# Minibinder variants against a bacterial nucleoside 2-deoxyribosyltransferase

The target is a bacterial nucleoside 2-deoxyribosyltransferase, an enzyme that transfers deoxyribose between nucleobases.

Target sequence: MAIVLKPPSALPTSKTLPTIFLAGSIEMGSAIDWQAEIAQELAADDVLLLNPRRDAWDSSWAQTIDNPLFRGQVEWELDGLALADLIIIYFAPQTQSPISLLELGLFAGSGKLLVCCPAGFWRKGNVDIVCARYQIPQVASLEALIAACKRLAKD

Starting minibinder, 89 residues: MSFDELPLNTQAAILAVELRKLTAELRRVLAAKPGSTQRLRTQRVILRVFEEGLKEAERMLRAGEPFTQEEVNRLKNIVSLTRHILRQN

Co-folded model of the target and the binder:
């Protein structure tokens, strides 16, 4: 049975399940909710899914280190990326996803990234070059990302 | 004639042969390792992703389906990544 954690729910202090972070395009909620699709497809699998996509985002938040709600969100995301066994990053077409690009860079050397960047992502060239340089595997589709998540749940 | 000047399906065929050898070796190496560290679990998942990419490439070659430049580039990257993981183990 999959467990889905979203901010601000506390991250576990120790892992008892394979743990996957669902990084990628959100665009303040305007991108398709591909994280929900993954969670639905994995519902029967024994896995912890760390989903940074809130059900509602208050765009009036001051996005500064002094705002505890914003800081808490960012720290949750960084702690979750560090905790995960696998980080998937989905770069949805026609999105910019600047924070996902930052996260790609921060974890490029970790050995736990799996990237899907279809045609139509505005910086696909940058993503492809970075993934080649840092030996980050890419898959062609969201379906392939889901398959990889299921394999981690069984191992 | 350099590798990159070959027709794309010829490039894909050569890469698929190499990838089959490399993934078979990586499967053997990872199966011999005891335990289930985070790194080993992730490497096993990545190997399965590469094996599926290989099977699809082989299916396309048998069917005579054309490869795009992007698909050939993906195979090149998978070969390089498989070698990289082997060197780490």
């Amino acid at each position: 049975m999959a467990i889905v954690l979203k901010p601000p729910s506390a991250l576990p202090t120790s892992k008892t399940l394979p743990t996957i972070f669902l990084a990628g395009s959100i665009e303040m909620g305007s991108a398709i909710d591909w994280q929900a699709e993954i969670a639905q497809e994995l519902a029967a699998d024994d896995v912890l899914l760390l989903n940074p996509r809130r059900d509602a985002w208050d765009s009036s938040w001051a996005q500064t280190i002094d705002n505890p709600l914003f800081r808490g969100q960012v720290e949750w995301e960084l702690d979750g990326l560090a905790l995960a066994d696998l980080i998937i990053i989905y770069f949805a077409p026609q999105t910019q996803s600047p924070i996902s690009l930052l996260e790609l860079g921060l974890f490029a050397g970790s050995g736990k990234l799996l990237v899907c960047c279809p045609a139509g992502f505005w910086r696909k060239g940058n993503v492809d070059i970075v993934c080649a340089r840092y030996q980050i595997p890419q898959v062609a589709s969201l379906e392939a990302l889901i398959a990889a998540c299921k394999r981690l749940a069984k191992d | 004639m350099s590798f990159d000047e070959l027709p794309l399906n010829t490039q894909a065929a050569i890469l698929a042969v190499e990838l089959r050898k490399l993934t078979a070796e990586l499967r053997r190496v990872l199966a011999a390792k005891p335990g289930s560290t985070q790194r080993l679990r992730t490497q096993r998942v990545i190997l399965r992703v590469f094996e599926e990419g290989l099977k699809e490439a082989e299916r396309m070659l048998r069917a005579g389906e054309p490869f795009t430049q992007e698909e050939v580039n993906r195979l090149k990257n998978i070969v390089s990544l498989t070698r990289h993981i082997l060197r780490q183990n």

The site comprises a target helix bearing A148, R151 and L152, a loop running from Q135 to A140, and polar residues including K15, D85, K112 and K124. The binder meets it with helices 2 and 3. All structures and changes in binding described here come from computation, not measurement. Each variant carries one binder mutation and is compared with the reference, the best design up to that point.

## The target helix and the Q135–P137 loop

R48F makes predicted binding much stronger and enters the reference. The arginine on binder helix 2 lies against target R151, whereas phenylalanine covers target A147 and A148 as well. The ring probably suits this patch because it can bury the small alanine side chains without placing a second positive charge beside R151.

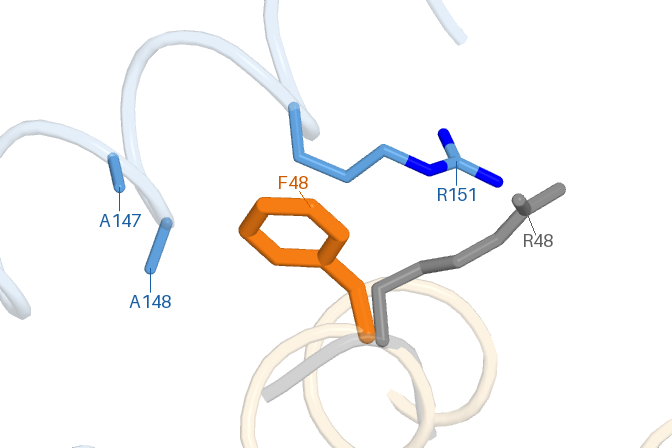
R48F beside target A147, A148 and R151, with the old side chain in gray, the new one in orange and target residues in blue. Throughout, dashed lines are the polar contacts of just the one model drawn; the text follows the consensus of the predictions, so the two can differ.

H84F scores level with the reference and is not kept. Histidine and phenylalanine both rest against target Q135 from helix 3, so the more hydrophobic ring finds no new partner.

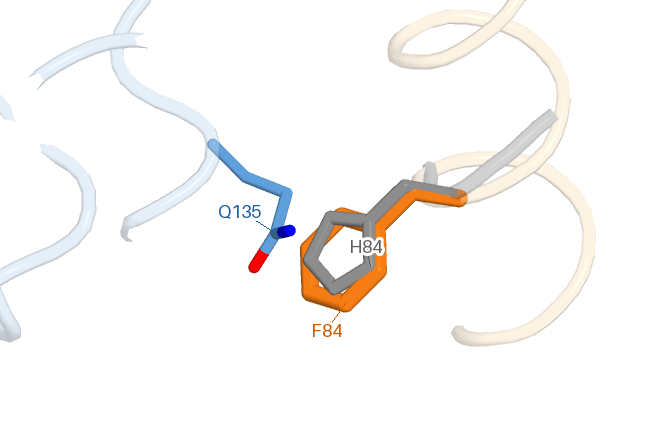
H84F beside target Q135.

F50W underperforms in silico. Phenylalanine sits against target P137, which tryptophan only grazes, and contact with target A148 passes from binder F48 to V49. The larger ring seems to fit the proline less well and to shift the packing of its neighbours.

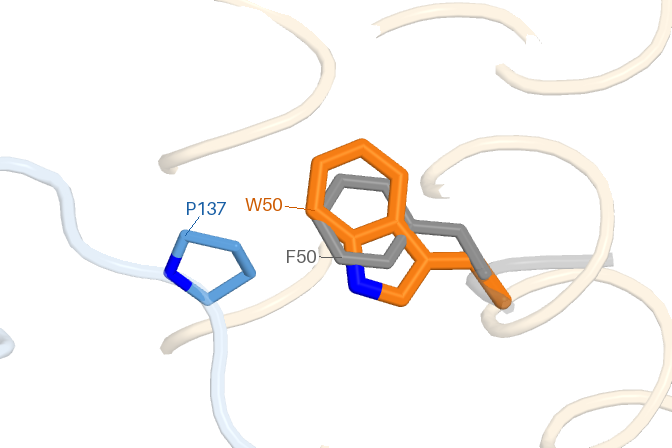
F50W near target P137.

## Charged edges and the adjoining surface

With E70W, the modelled interaction gets weaker. The glutamate on helix 3 forms a salt bridge with target K124, while tryptophan makes only glancing contact with target K124 and D128. A charge pair is apparently given up for very little packing.

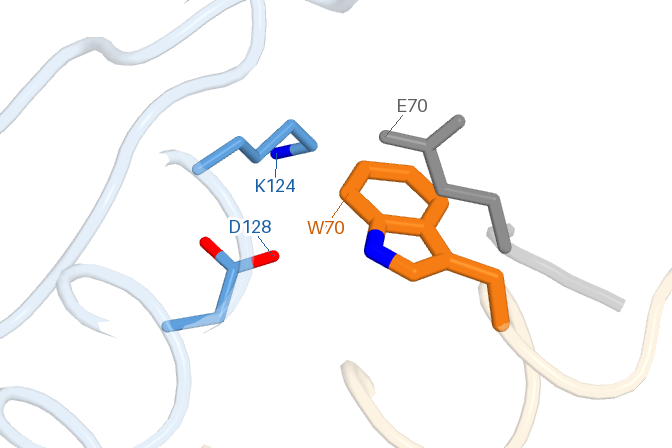
E70W with target K124 and D128.

I46Q leaves predicted binding about the same, and the reference keeps isoleucine. Its contact with target P137 gives way to a light touch on P137 and G111, and binder F50 also leaves the proline. Meanwhile binder V49 reaches target L114 and binder R41 moves away from the like charge of target K15, which may offset those losses.

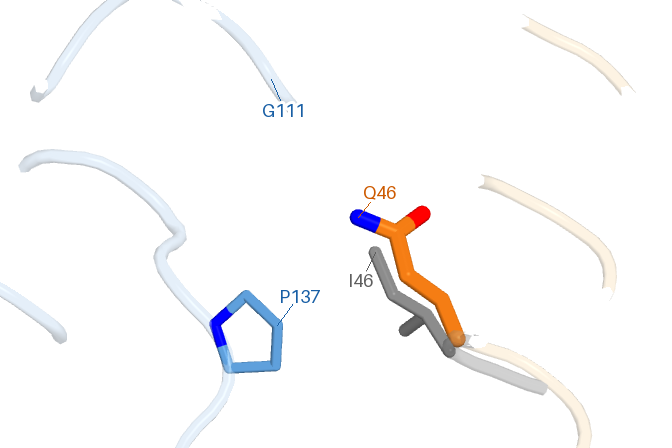
I46Q near target G111 and P137.

R41H scores below the reference. Although close to target K15, the arginine on helix 2 forms a salt bridge with target D85 and leans on target D155. Histidine adds a hydrogen bond to D155 but loses the salt bridge, suggesting that a long, positive side chain serves this acidic pair better.

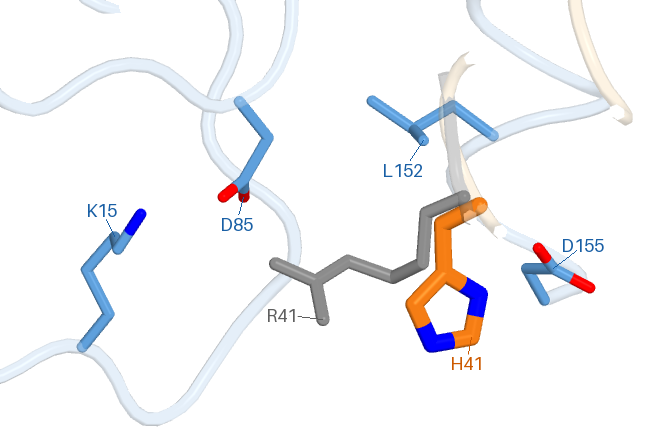
R41H among target K15, D85, L152 and D155.

## The hydrophobic face of helix 2

Predicted binding is much weaker with F48V. Valine retains contact with target R151 but not with A147 or A148, and binder Q38 loses a hydrogen bond to the backbone of target D85. Of the three side chains tried here, only phenylalanine covers both alanines, so reach appears to matter as well as hydrophobicity.

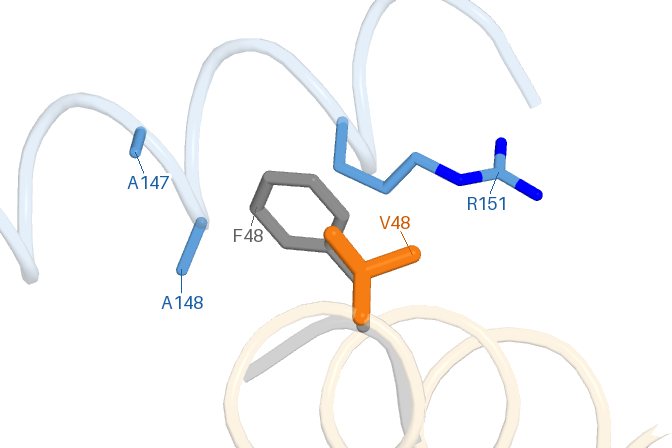
F48V beside target A147, A148 and R151.

V49I weakens the modelled interaction. Valine contacts target V139, and isoleucine extends to target L114 and A148 as well, but binder F48 loses its own contact with A148. The extra methyl group may compete with the ring for the same surface.

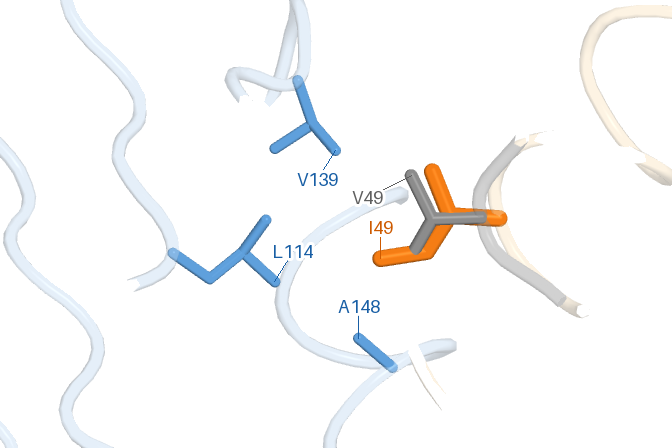
V49I with target L114, V139 and A148.

The V45I variant underperforms the reference in silico. Valine nestles against target A148, R151 and L152, while isoleucine loses A148. Binder Q38 and T42 also lose their hydrogen bonds to the backbone of target D85, as though the added bulk nudges this part of helix 2 out of position.

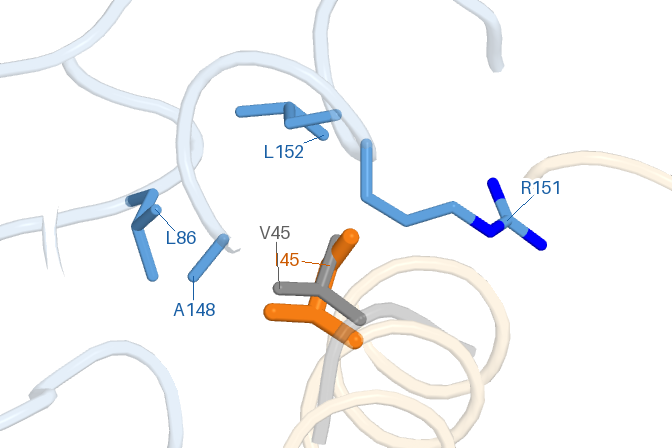
V45I among target L86, A148, R151 and L152.

## Helix 3 along the Q135–A140 loop

L81Q scores above the reference and is carried forward with R48F. Leucine lies against target Q135 and P137. Glutamine stays on Q135 and trades the proline contact for a hydrogen bond to the backbone of target I136. Binder S80 also gains a hydrogen bond to target Q135, and binder V49 meets target L114. The amide plausibly helps by pairing with a backbone group that leucine cannot satisfy.

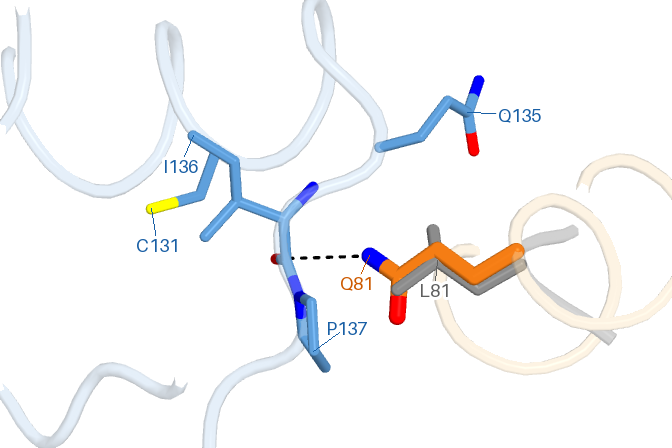
L81Q beside target C131, Q135, I136 and P137.

I78Y strengthens predicted binding and joins the reference. Isoleucine has no consistent target contact, whereas the longer tyrosine hydrogen-bonds to the backbone of target Q138. Binder R74 now rests on target A140 and binder Q81 on target P137. Closer engagement of this loop seems to outweigh what binder Q38 loses, a hydrogen bond to target D85 and contact with target K112.

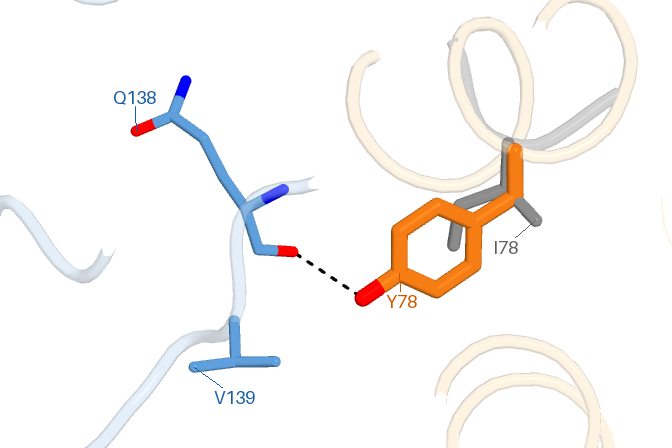
I78Y near target Q138 and V139.

## Helix 2 near target D85, K112 and L114

T42H scores far below the reference. Threonine hydrogen-bonds to the backbone of target D85, while histidine loses that bond and lies against target K112. The hydrogen bond from binder S80 to target Q135 also disappears. A bulky ring probably cannot reproduce the close approach of the small hydroxyl.

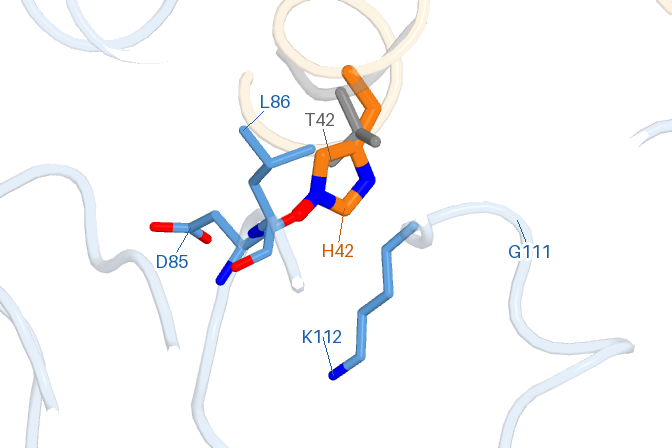
T42H with target D85, L86, G111 and K112.

The modelled interaction is essentially unchanged by I46M, which is not retained. Methionine preserves the contact with target P137 and adds target K112, while binder V45 reaches target L86. These additions bring no evident benefit and, together with the glutamine result, suggest a tolerant position.

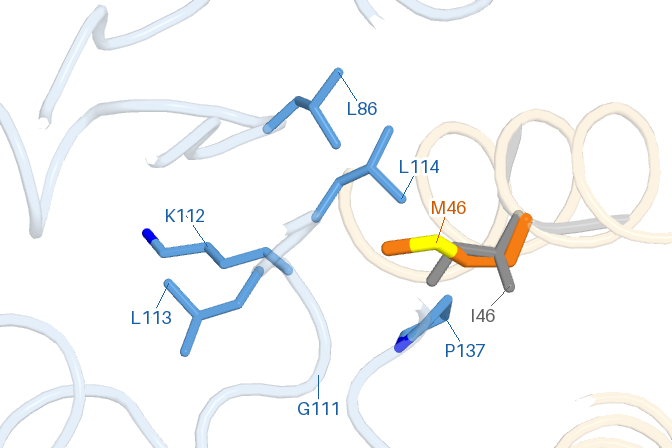
I46M among target L86, G111, K112, L113, L114 and P137.

V49M underperforms by a wide margin in silico. Valine fits against target L114 and V139, but the methionine variant cannot be placed reliably on the target, so its contacts are unknown. Since isoleucine also fares worse than valine, limited room is a reasonable inference.

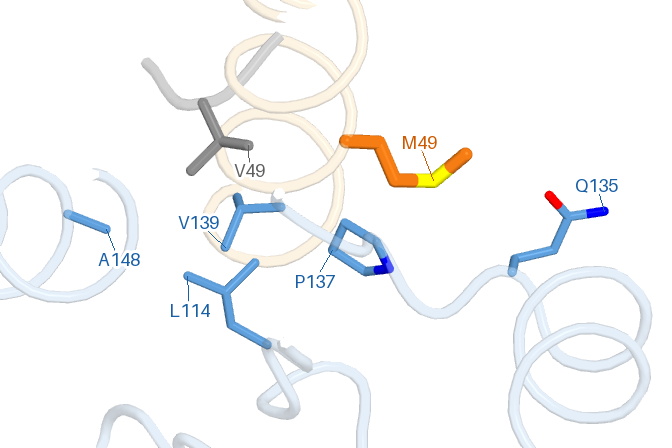
V49M, superimposed on the reference pose, with target L114, Q135, P137, V139 and A148.

## Helix 3 from target A132 to A140

N77G makes no clear difference to predicted binding, and asparagine stays. It only brushes target A132, and glycine has no persistent contact, so removing the side chain appears to cost the interface little.

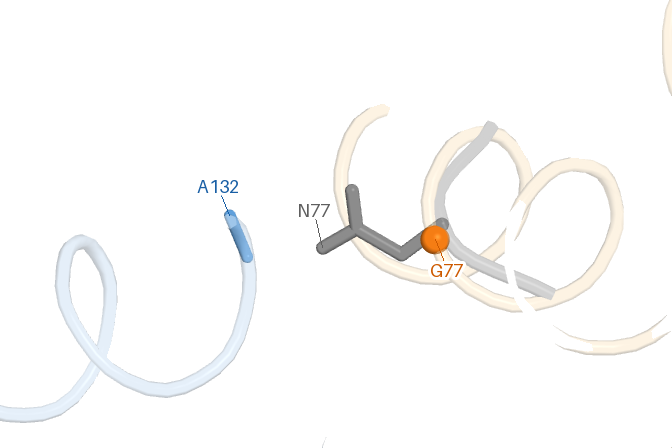
N77G near target A132.

With R74T, the modelled interaction gets much weaker. Arginine reaches target A140, while the short threonine makes no lasting target contact. That loss alone hardly explains so large an effect. The missing charge or threonine's lower helix propensity may contribute.

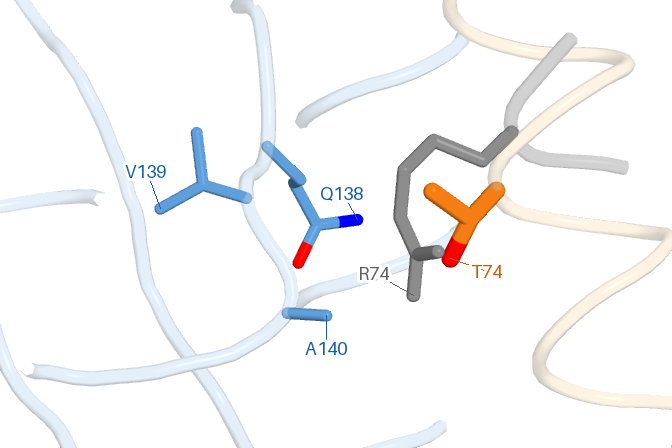
R74T beside target Q138, V139 and A140.

Q81Y leaves predicted binding far weaker. Like glutamine, tyrosine contacts target Q135 and P137, but it lacks the hydrogen bond to the backbone of target I136. Leucine lacks it too, supporting a role for that bond, and the bulk of the ring may add a further penalty.

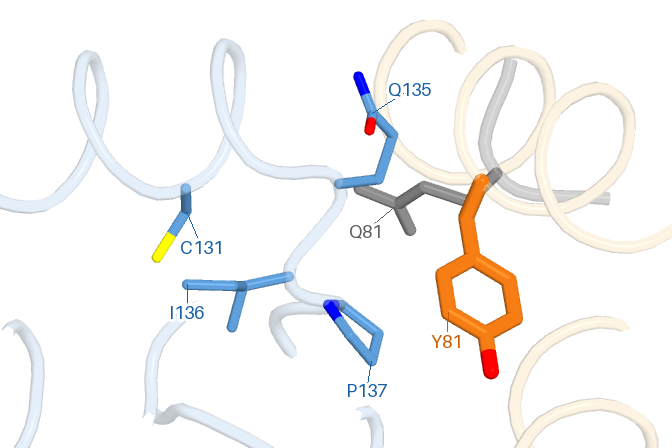
Q81Y with target C131, Q135, I136 and P137.

## The whole interface

The best design of the series is R48F+I78Y+L81Q. It scores far above the starting design, and its interface is predicted with confidence.

Final sequence: MSFDELPLNTQAAILAVELRKLTAELRRVLAAKPGSTQRLRTQRVILFVFEEGLKEAERMLRAGEPFTQEEVNRLKNYVSQTRHILRQN

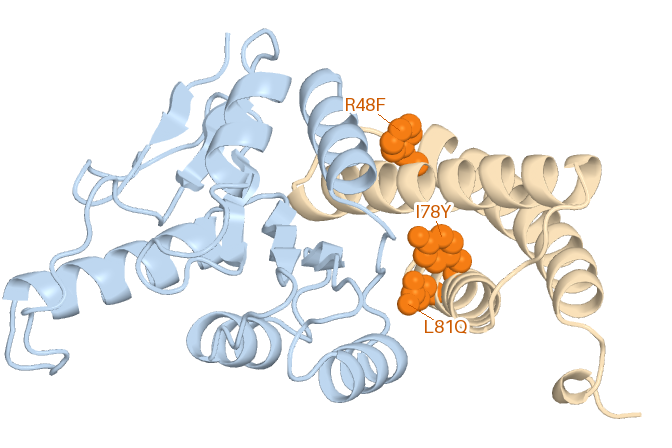
The final complex, with the target in pale blue, the binder in pale orange and the side chains that differ from the start as orange spheres.

On binder helix 2, the predictions favor a closely fitted hydrophobic face. Phenylalanine at 48 spans target A147, A148 and R151, compact valines at 45 and 49 fit the neighbouring surface, and phenylalanine at 50 meets target P137. Around this face they favor a small hydrogen-bonding threonine at 42 for the backbone of target D85, arginine at 41 for its carboxylate, and glutamate at 70 on helix 3 for target K124.

Along the target's Q135–A140 loop, they favor side chains that can hydrogen-bond to the backbone, glutamine at binder position 81 and tyrosine at 78, together with a long arginine at 74. Binder positions 46, 77 and 84 tolerate the mutations tried. The predictions disfavor extra bulk at 42, 45, 49, 50 and 81, short side chains at 48 and 74, and loss of the salt bridges at 41 and 70.